Biochemist: What is the target, and where does the binder sit?

Structural biologist: It is an addiction module antidote protein from Methylobacteriaceae. The binder, a nanobody, is modelled against a mostly helical surface with hydrophobic side chains beside an acidic patch.

Biochemist: The target sequence is: MALETQPYDSAEHLKTPEHIAAYLDAVLEDNDPALLAHALGVIARARGMTQIAQDVGRSREQLYRTLSDKGNPQLDTLMGVLKSLGLRLSVHPVDVERSA

The starting nanobody is: QVQLVESGGGLVQAGGSLRLSCAASRRLSDILAVAWFRQAPGKEREFVAKIIPALDIPTYGDSVKGRFTISRDNAEYLVYLQMDSLKPEDTAVYYCAARDFSSNPLRRGAYDYWGQGTQVTVSS

Here is the predicted structure of the unmutated complex.
């Protein structure tokens, strides 16, 4: 795939808080902050970067940079983005069911 | 319900390449995640690679990074595992697995649908 437009085709399921939560849970299983930041960027672009930026009080350009695989969002930004998506943080024990 | 069928396994010499295919009974964009696992005799099943169709960055197990590539076809029914620079320790049965949106949330990280597996044997 030279130019990737397939995220838009797959983004149909990034519209409800329930589906966004499922995707983020699957991303978090890799325990990789850069991947999480990137995944949030994909979700934010699918849902509307302008509205999310407004909700968290940041420019669109700041949010684009922060929600990338090179970004490192501060905790208040992370929680603000999740809140704008209708989500809150929750923690669970590390899941060992990957082999089952 | 997702049905998965692997193909493309076989015997290959060390340093060689092989491409596995996993045919899904549902469109990949309707599936939460598709992954490859492998199991060698006497060893625990090992995560190899994962694609989340909504995201454009796949993830890999440490033992295969830089050598294996997971991808999907344009029609969104096939997941590929391109295996390059194969080593004898890559010998295993390779399984395709899927987790859809109706998966049991109490089994986080678990895959509910599995193929029958395809044997990959790498000779020295």
């Amino acid at each position: 795939m030279a130019l990737e437009t397939q995220p838009y085709d797959s983004a149909e399921h990034l519209k409800t808080p329930e589906h966004i939560a499922a995707y983020l849970d699957a991303v978090l299983e890799d325990n990789d902050p850069a991947l999480l930041a990137h995944a949030l960027g994909v979700i934010a672009r699918a849902r509307g970067m302008t509205q999310i930026a407004q909700d968290v009080g940041r420019s669109r350009e700041q949010l684009y940079r922060t929600l990338s695989d090179k970004g490192n969002p501060q905790l208040d930004t992370l929680m603000g983005v999740l809140k704008s998506l209708g989500l809150r943080l929750s923690v669970h024990p590390v899941d060992v069911e990957r082999s089952a | 319900q997702v049905q998965l069928v692997e193909s493309g396994g076989g015997l290959v010499q060390a340093g060689g390449s092989l491409r596995l295919s996993c045919a899904a009974s549902r469109r990949l964009s309707d599936i939460l995640a598709v992954a490859w696992f492998r199991q060698a005799p006497g060893k625990e099943r090992e995560f190899v690679a994962k694609i989340i169709p909504a995201l454009d960055i796949p993830t890999y197990g440490d033992s295969v990074k830089g050598r294996f590539t997971i991808s999907r076809d344009n029609a969104e029914y096939l997941v590929y595992l391109q295996m390059d620079s194969l080593k004898p320790e890559d010998t295993a049965v390779y399984y395709c697995a899927a987790r859809d949106f109706s998966s049991n949330p109490l089994r986080r990280g678990a895959y509910d649908y599995w193929g029958q597996g395809t044997q990959v044997t790498v000779s020295s």

Numbering runs sequentially along each chain, without an antibody scheme. Each variant carries substitutions in the best nanobody so far, the parent.

Structural biologist: Every structure, gain, loss and tie here is computed rather than measured.

Biochemist: Binder Leu32 touches target Ala22 and Tyr23, binder Phe101 touches target His13, His19 and Tyr23, and binder Pro53 has no steady contact. With p.Leu32Trp, p.Pro53Ser and p.Phe101Trp, would binding suffer?

Structural biologist: Yes, predicted binding suffers greatly, and no reliable pose emerges. Two tryptophans may crowd the helix, but no single substitution can be blamed.

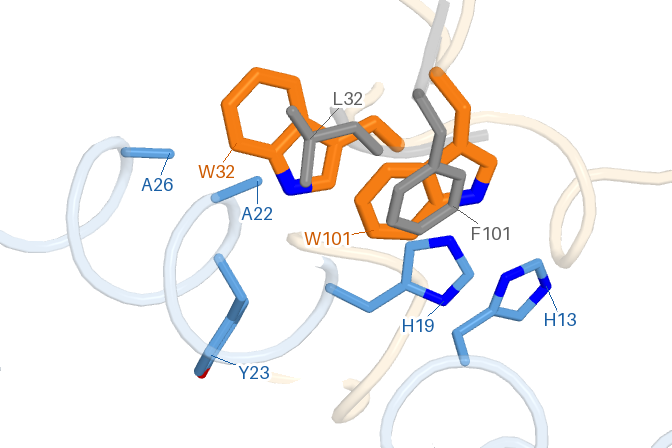
Binder p.Phe101Trp and p.Leu32Trp near target His19, Ala22 and Tyr23, with old side chains gray, new ones orange and target residues blue. Only one of the repeated predictions is pictured each time, with dashes for its possible hydrogen bonds; the text follows the consensus of the predictions, so the two can differ.

Biochemist: Binder Arg108 rests against target His92. Will p.Arg108Tyr, with p.Leu32Asp and p.Phe101Val at those helix contacts, let the binder engage more strongly?

Structural biologist: No, about as strongly, by prediction. Tyr108 meets target Glu29, Asp32 keeps leucine's partners, and Val101 touches target His19, Ala22 and Tyr23. Smaller side chains seem tolerable along this helix.

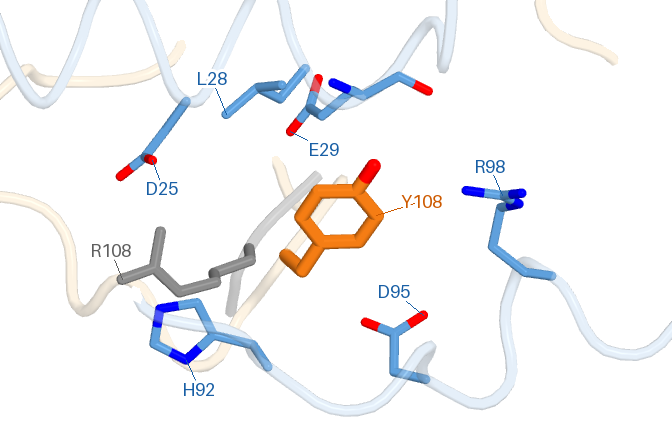
Binder p.Arg108Tyr near target Glu29 and His92.

Biochemist: Binder Ile31 has no regular partner. Is p.Ile31Asp, with p.Phe101Val and p.Arg108Asn at the contacts just described, better, worse or the same as the parent?

Structural biologist: Far worse in the prediction, with no dependable placement. Since Val101 is tolerated in the previous variant, suspicion falls on the other two; a charge at 31 might disturb CDR1.

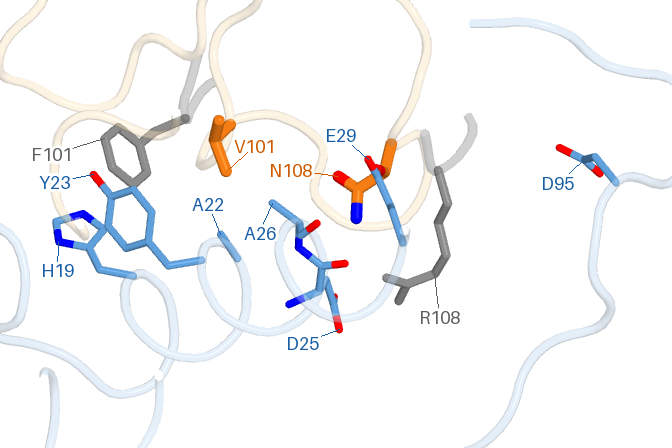
Binder p.Arg108Asn and p.Phe101Val near target His19, Tyr23 and Glu29.

Biochemist: The backbone of binder Gly109 hydrogen-bonds to target Glu29. Would binding suffer with p.Gly109Ser?

Structural biologist: No, it is predicted to hold steady. Serine only grazes target Ala100. The hydrogen bond goes, as does one from binder Ser29 to target His13, so neither appears essential.

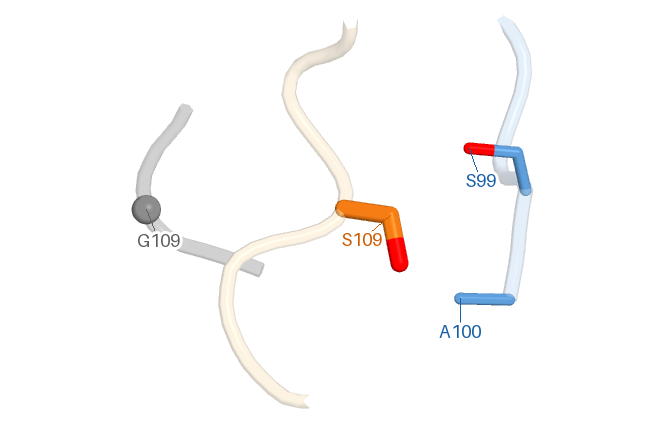
Binder p.Gly109Ser near target Ser99 and Ala100, with the old binder laid onto the new pose.

Biochemist: Binder Ala54 touches target Tyr23. Will p.Ala54Asn, with p.Leu32Trp at the helix and p.Gly109His by target Glu29, strengthen engagement?

Structural biologist: No, modelled binding weakens. Asn54 hydrogen-bonds to target Tyr23 and Trp32 to the backbone of target Ala22, but His109 hardly reaches target Glu29 and the pose shifts. New hydrogen bonds may not repay a disturbed fit.

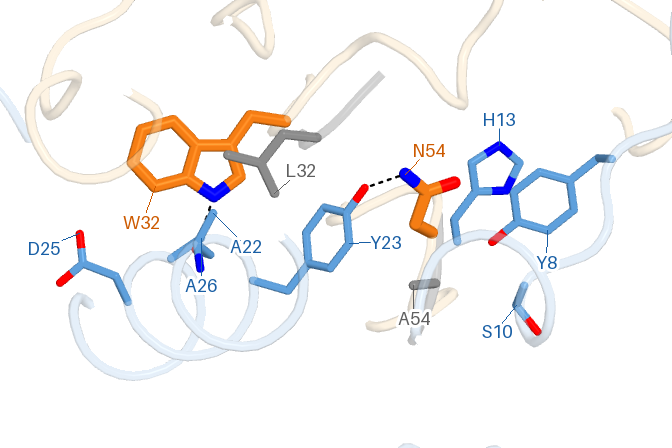
Binder p.Ala54Asn and p.Leu32Trp near target Ala22 and Tyr23.

Biochemist: Binder Ile57 lies against target Leu35 and His38. How does p.Ile57Ala, with p.Leu32Tyr and p.Phe101Tyr beside target Tyr23, compare with the parent?

Structural biologist: It is predicted to be far worse, without a credible pose. Lost hydrophobic packing at 57, added bulk against the helix, or both could be responsible.

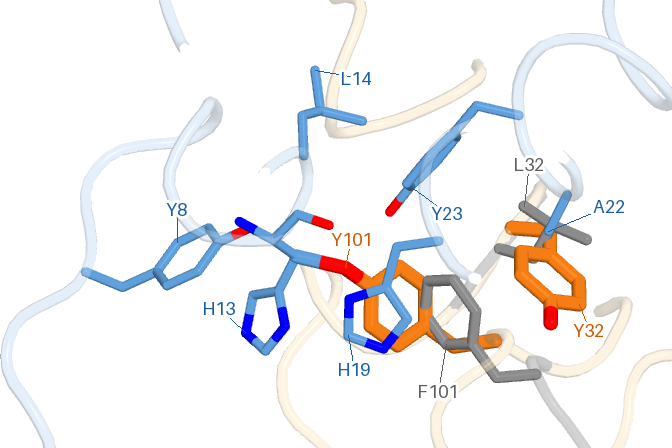
Binder p.Phe101Tyr and p.Leu32Tyr near target His19, Ala22 and Tyr23.

Biochemist: Binder Asp56 and Ser102 lack steady contacts, while Arg108 has target His92. Would p.Asp56Gly, p.Ser102Lys and p.Arg108Leu hurt binding?

Structural biologist: No, computed binding holds. Gly56 and Lys102 stay unengaged, and Leu108 brushes target Glu29, Asp95 and Glu97. The arginine seems dispensable.

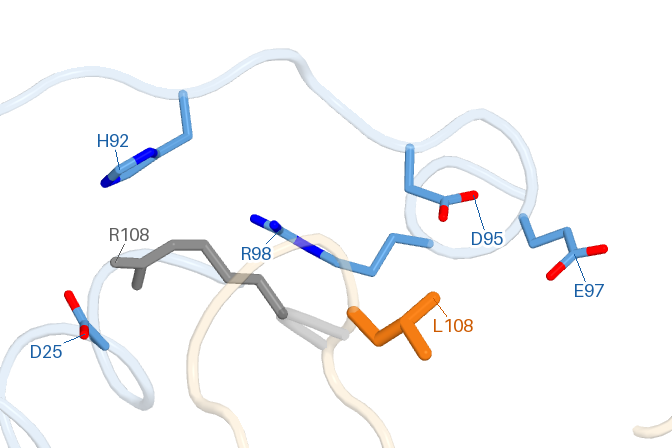
Binder p.Arg108Leu near target His92, Asp95 and Glu97.

Biochemist: Binder Leu55 contacts target Ala39 and Val42. Will p.Leu55Met give a stronger hold?

Structural biologist: No, the expected strength is similar. Methionine also reaches target Tyr23 and Ile43, but its flexibility may offset the extra packing.

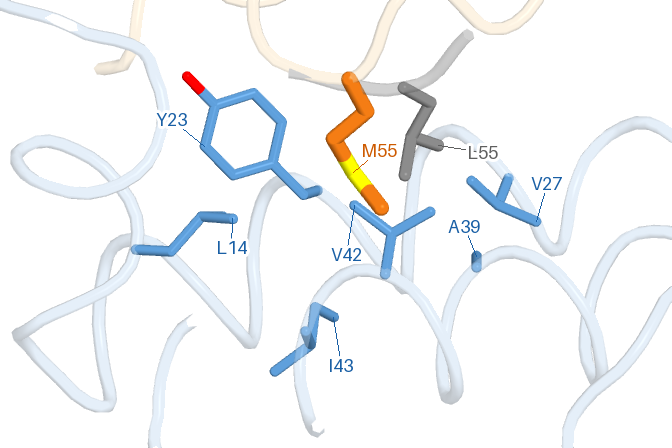
Binder p.Leu55Met near target Tyr23, Ala39, Val42 and Ile43.

Biochemist: Binder Ala54 touches only target Tyr23. Is p.Ala54Val better, worse or the same?

Structural biologist: Better, by prediction, and it becomes the parent. Valine nestles among target Ser10, His13, Leu14 and Tyr23, probably filling a hollow that alanine's methyl group leaves open.

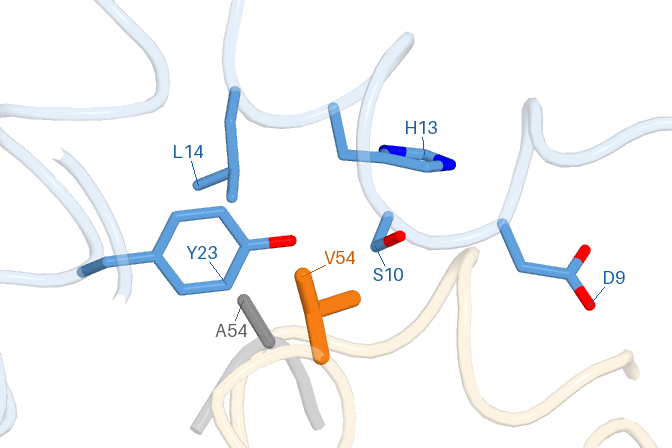
Binder p.Ala54Val near target Ser10, His13, Leu14 and Tyr23.

Biochemist: Binder Ala33, Asp56 and Ser102 have no lasting contacts. With p.Ala33Ile, p.Asp56Asn and p.Ser102Lys, would binding suffer?

Structural biologist: No, predicted binding actually improves, and all three carry forward. Ile33 and neighboring Leu32 now meet target Ala26, although binder Lys50 loses its hydrogen bond there. Binder Glu76 gains target Tyr8, and binder Leu106 gains target His92. Of the new residues only Ile33 touches the target, making it the likeliest contributor, though it is not tested alone.

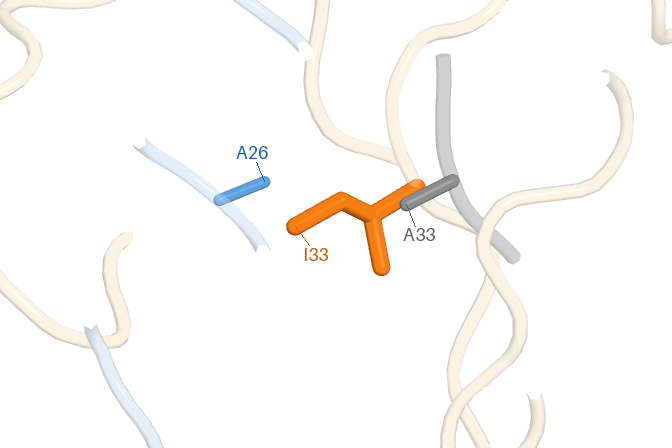
Binder p.Ala33Ile near target Ala26.

Biochemist: In this parent, Arg108 lies against target Glu29 and hydrogen-bonds to its backbone. Will p.Arg108Phe engage more strongly?

Structural biologist: No, about as strongly in the model. Phenylalanine contacts target Glu29 and Val94, perhaps trading the hydrogen bond for comparable packing.

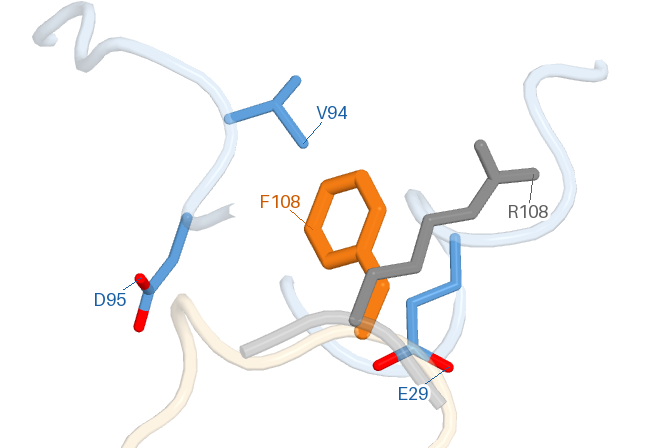
Binder p.Arg108Phe near target Glu29 and Val94.

Biochemist: Binder Ile33 sits on target Ala26. Is p.Ile33Phe better, worse or the same?

Structural biologist: Worse, as computed. The ring still touches target Ala26, but binder Val54 loses target Ser10, suggesting that the bulk nudges CDR2 out of place.

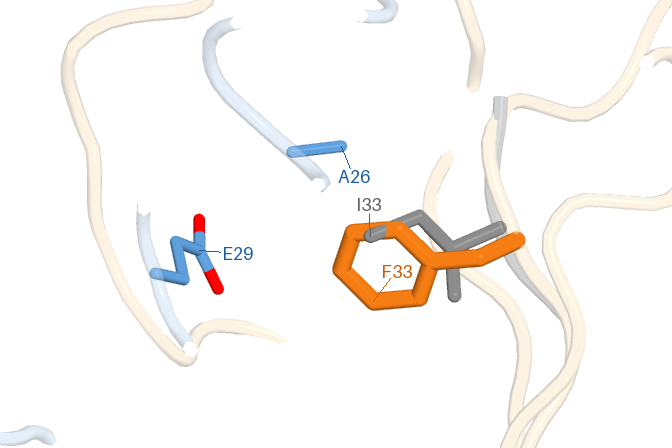
Binder p.Ile33Phe near target Ala26 and Glu29.

Biochemist: Binder Lys50 forms a salt bridge with target Asp30. Would p.Lys50Arg harm binding?

Structural biologist: No, it is expected to hold steady. Arginine keeps the bridge and hydrogen-bonds to the backbone of target Ala26, a residue binder Leu32 stops touching. The retained positive charge is probably what counts.

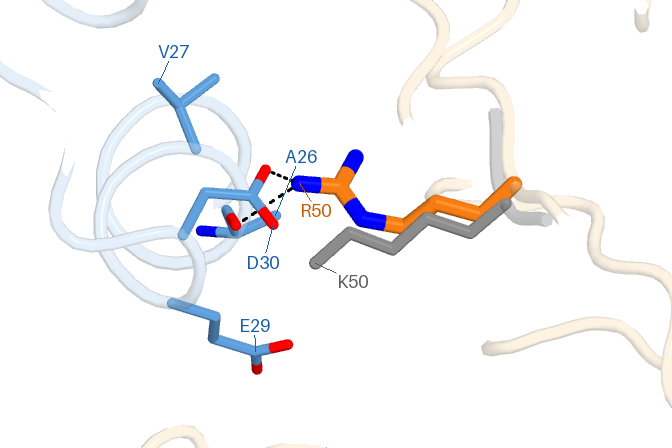
Binder p.Lys50Arg near target Ala26 and Asp30.

Biochemist: Binder Val54 fills its hollow, its backbone now bonded to target Tyr8. Binder Phe101 covers target His19, Ala22 and Tyr23, while binder Tyr111 has no steady partner. Will p.Val54Ala, p.Phe101Pro and p.Tyr111Phe strengthen binding?

Structural biologist: No, predicted binding is weaker. Ala54 retains only target Tyr23, and neither Pro101 nor Phe111 engages. Undoing the valine gain likely costs something, and losing the ring at 101 may too.

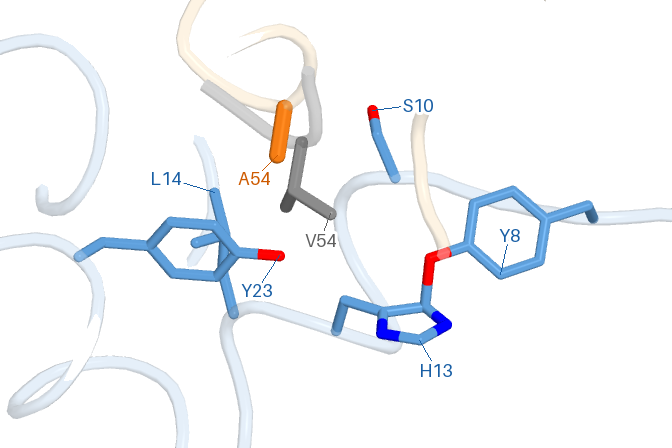
Binder p.Val54Ala near target Tyr8, Ser10, His13, Leu14 and Tyr23.

Biochemist: Binder Leu55 now sits among target Leu14, Tyr23, Val42 and Ile43, with binder Leu32 on the helix and binder Leu106 on target His92. How does combining p.Leu32Arg, p.Leu55Lys and p.Leu106Phe compare?

Structural biologist: Far worse by prediction, with no trustworthy pose. Burying lysine's charge among hydrophobic residues is a plausible cause, though the other substitutions may contribute.

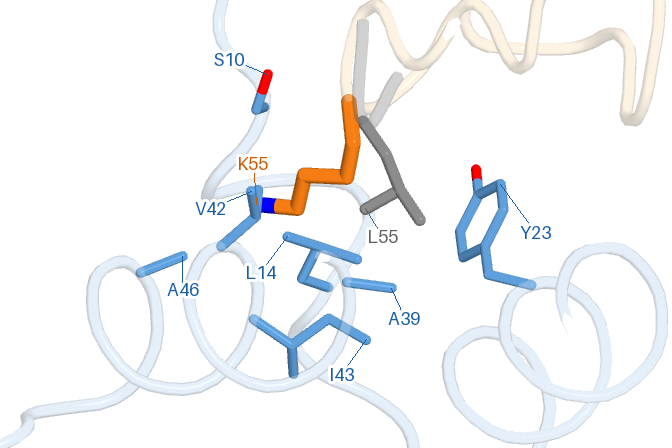
Binder p.Leu55Lys near target Leu14, Tyr23, Val42 and Ile43, with the variant laid onto the parent's pose.

Biochemist: Binder Pro53 has a backbone hydrogen bond to target Tyr8, and binder Thr59 hydrogen-bonds to target Asp30. Would binding suffer with p.Pro53Leu and p.Thr59Val, plus p.Phe101His at the helix?

Structural biologist: Yes, modelled binding suffers. Leu53 merely skims target Tyr8, Val59 touches target Asp30 without a hydroxyl to offer, and His101 keeps only target His19. Binder Ile52 also loses target Ala26. Any of these losses could matter.

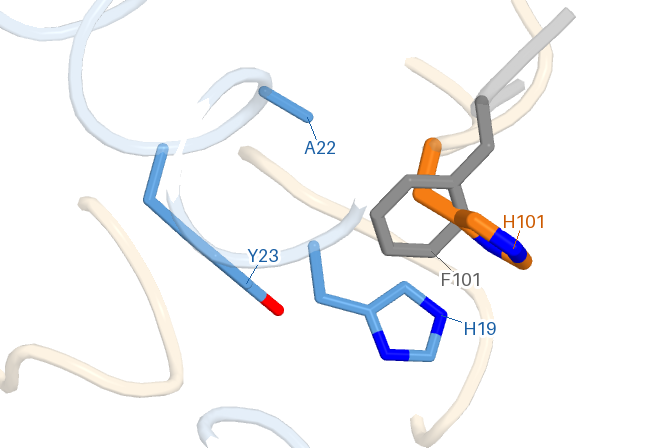
Binder p.Phe101His near target His19, Ala22 and Tyr23.

Biochemist: Binder Leu32 spans target Ala22, Tyr23 and Ala26. Will p.Leu32Val engage more strongly?

Structural biologist: No, the prediction is about level. Valine keeps only target Ala22, while binder Gly109 regains its backbone bond to target Glu29. Leucine's full reach appears unnecessary.

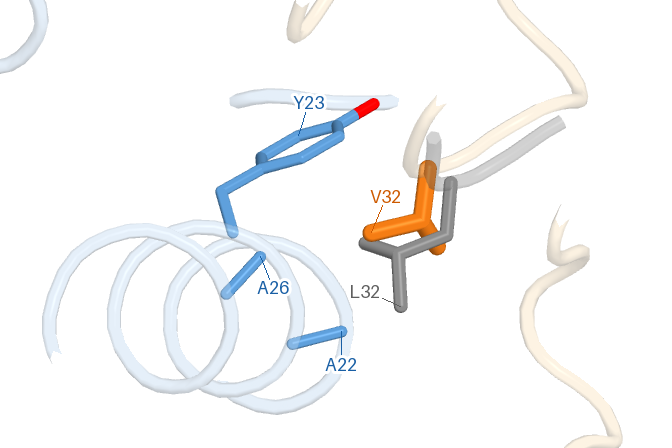
Binder p.Leu32Val near target Ala22, Tyr23 and Ala26.

Biochemist: Binder Leu28 grazes target Tyr8, Lys50 pairs with target Asp30, and Val54 occupies its hollow. Is the variant with p.Leu28Met, p.Lys50Tyr and p.Val54Ile better, worse or the same?

Structural biologist: Far worse, as predicted. Met28 has no steady contact, Tyr50 replaces the salt bridge with a hydrogen bond, and Ile54 loses target Tyr8 and Leu14. CDR1 also sheds packing against target His13 and Ala26. Lost charge and an overfilled hollow are both plausible causes.

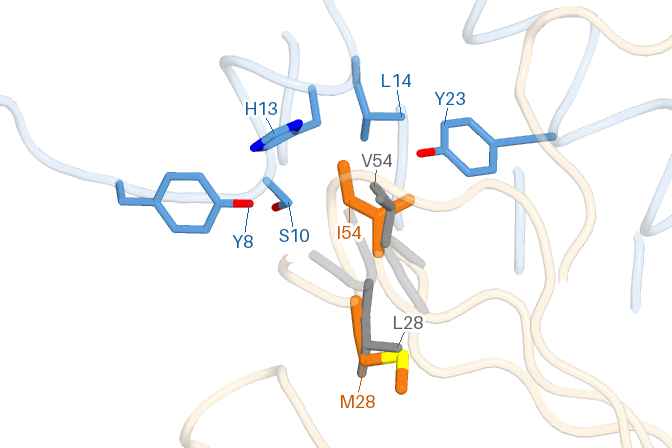
Binder p.Val54Ile and p.Leu28Met near target Tyr8, His13, Leu14 and Tyr23.

Biochemist: Which design comes out best overall?

Structural biologist: The one carrying p.Ala33Ile, p.Ala54Val, p.Asp56Asn and p.Ser102Lys. It is predicted to bind far better than the start, with moderate confidence in its interface.

Its sequence is: QVQLVESGGGLVQAGGSLRLSCAASRRLSDILIVAWFRQAPGKEREFVAKIIPVLNIPTYGDSVKGRFTISRDNAEYLVYLQMDSLKPEDTAVYYCAARDFKSNPLRRGAYDYWGQGTQVTVSS

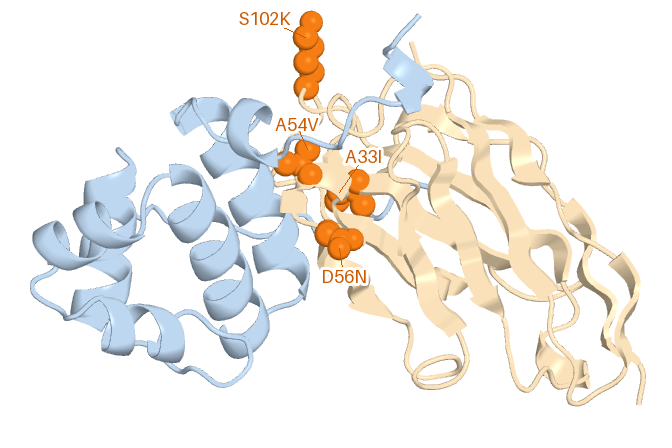
The whole final complex, with the target pale blue, the binder pale orange and side chains that differ from the start as orange spheres.

Biochemist: What does this target want from a binder?

Structural biologist: The predictions favor a hydrophobic CDR2, with binder Ile52, Val54, Leu55 and Ile57 covering the surface around target Tyr23 and the neighboring helix. Valine at 54 is the one gain shown in isolation, and methionine also serves at 55. Binder position 33 favors isoleucine over phenylalanine against target Ala26.

At the acidic patch, they favor lysine or arginine at binder position 50 for target Asp30. The best design also keeps Thr59 bonded to that aspartate and Arg99 paired with target Glu29, though neither is tested alone. Binder Phe101 covers the helix, where valine passes in one combination, while binder position 108 accepts varied side chains and 32 accepts smaller ones.

The predictions discourage larger residues at binder positions 32 and 101, charge at 55, trimming 57 and removing the charge at 50, although those warnings all come from combined substitutions. Overall, they favor snug, medium-sized hydrophobic side chains beside preserved salt bridges.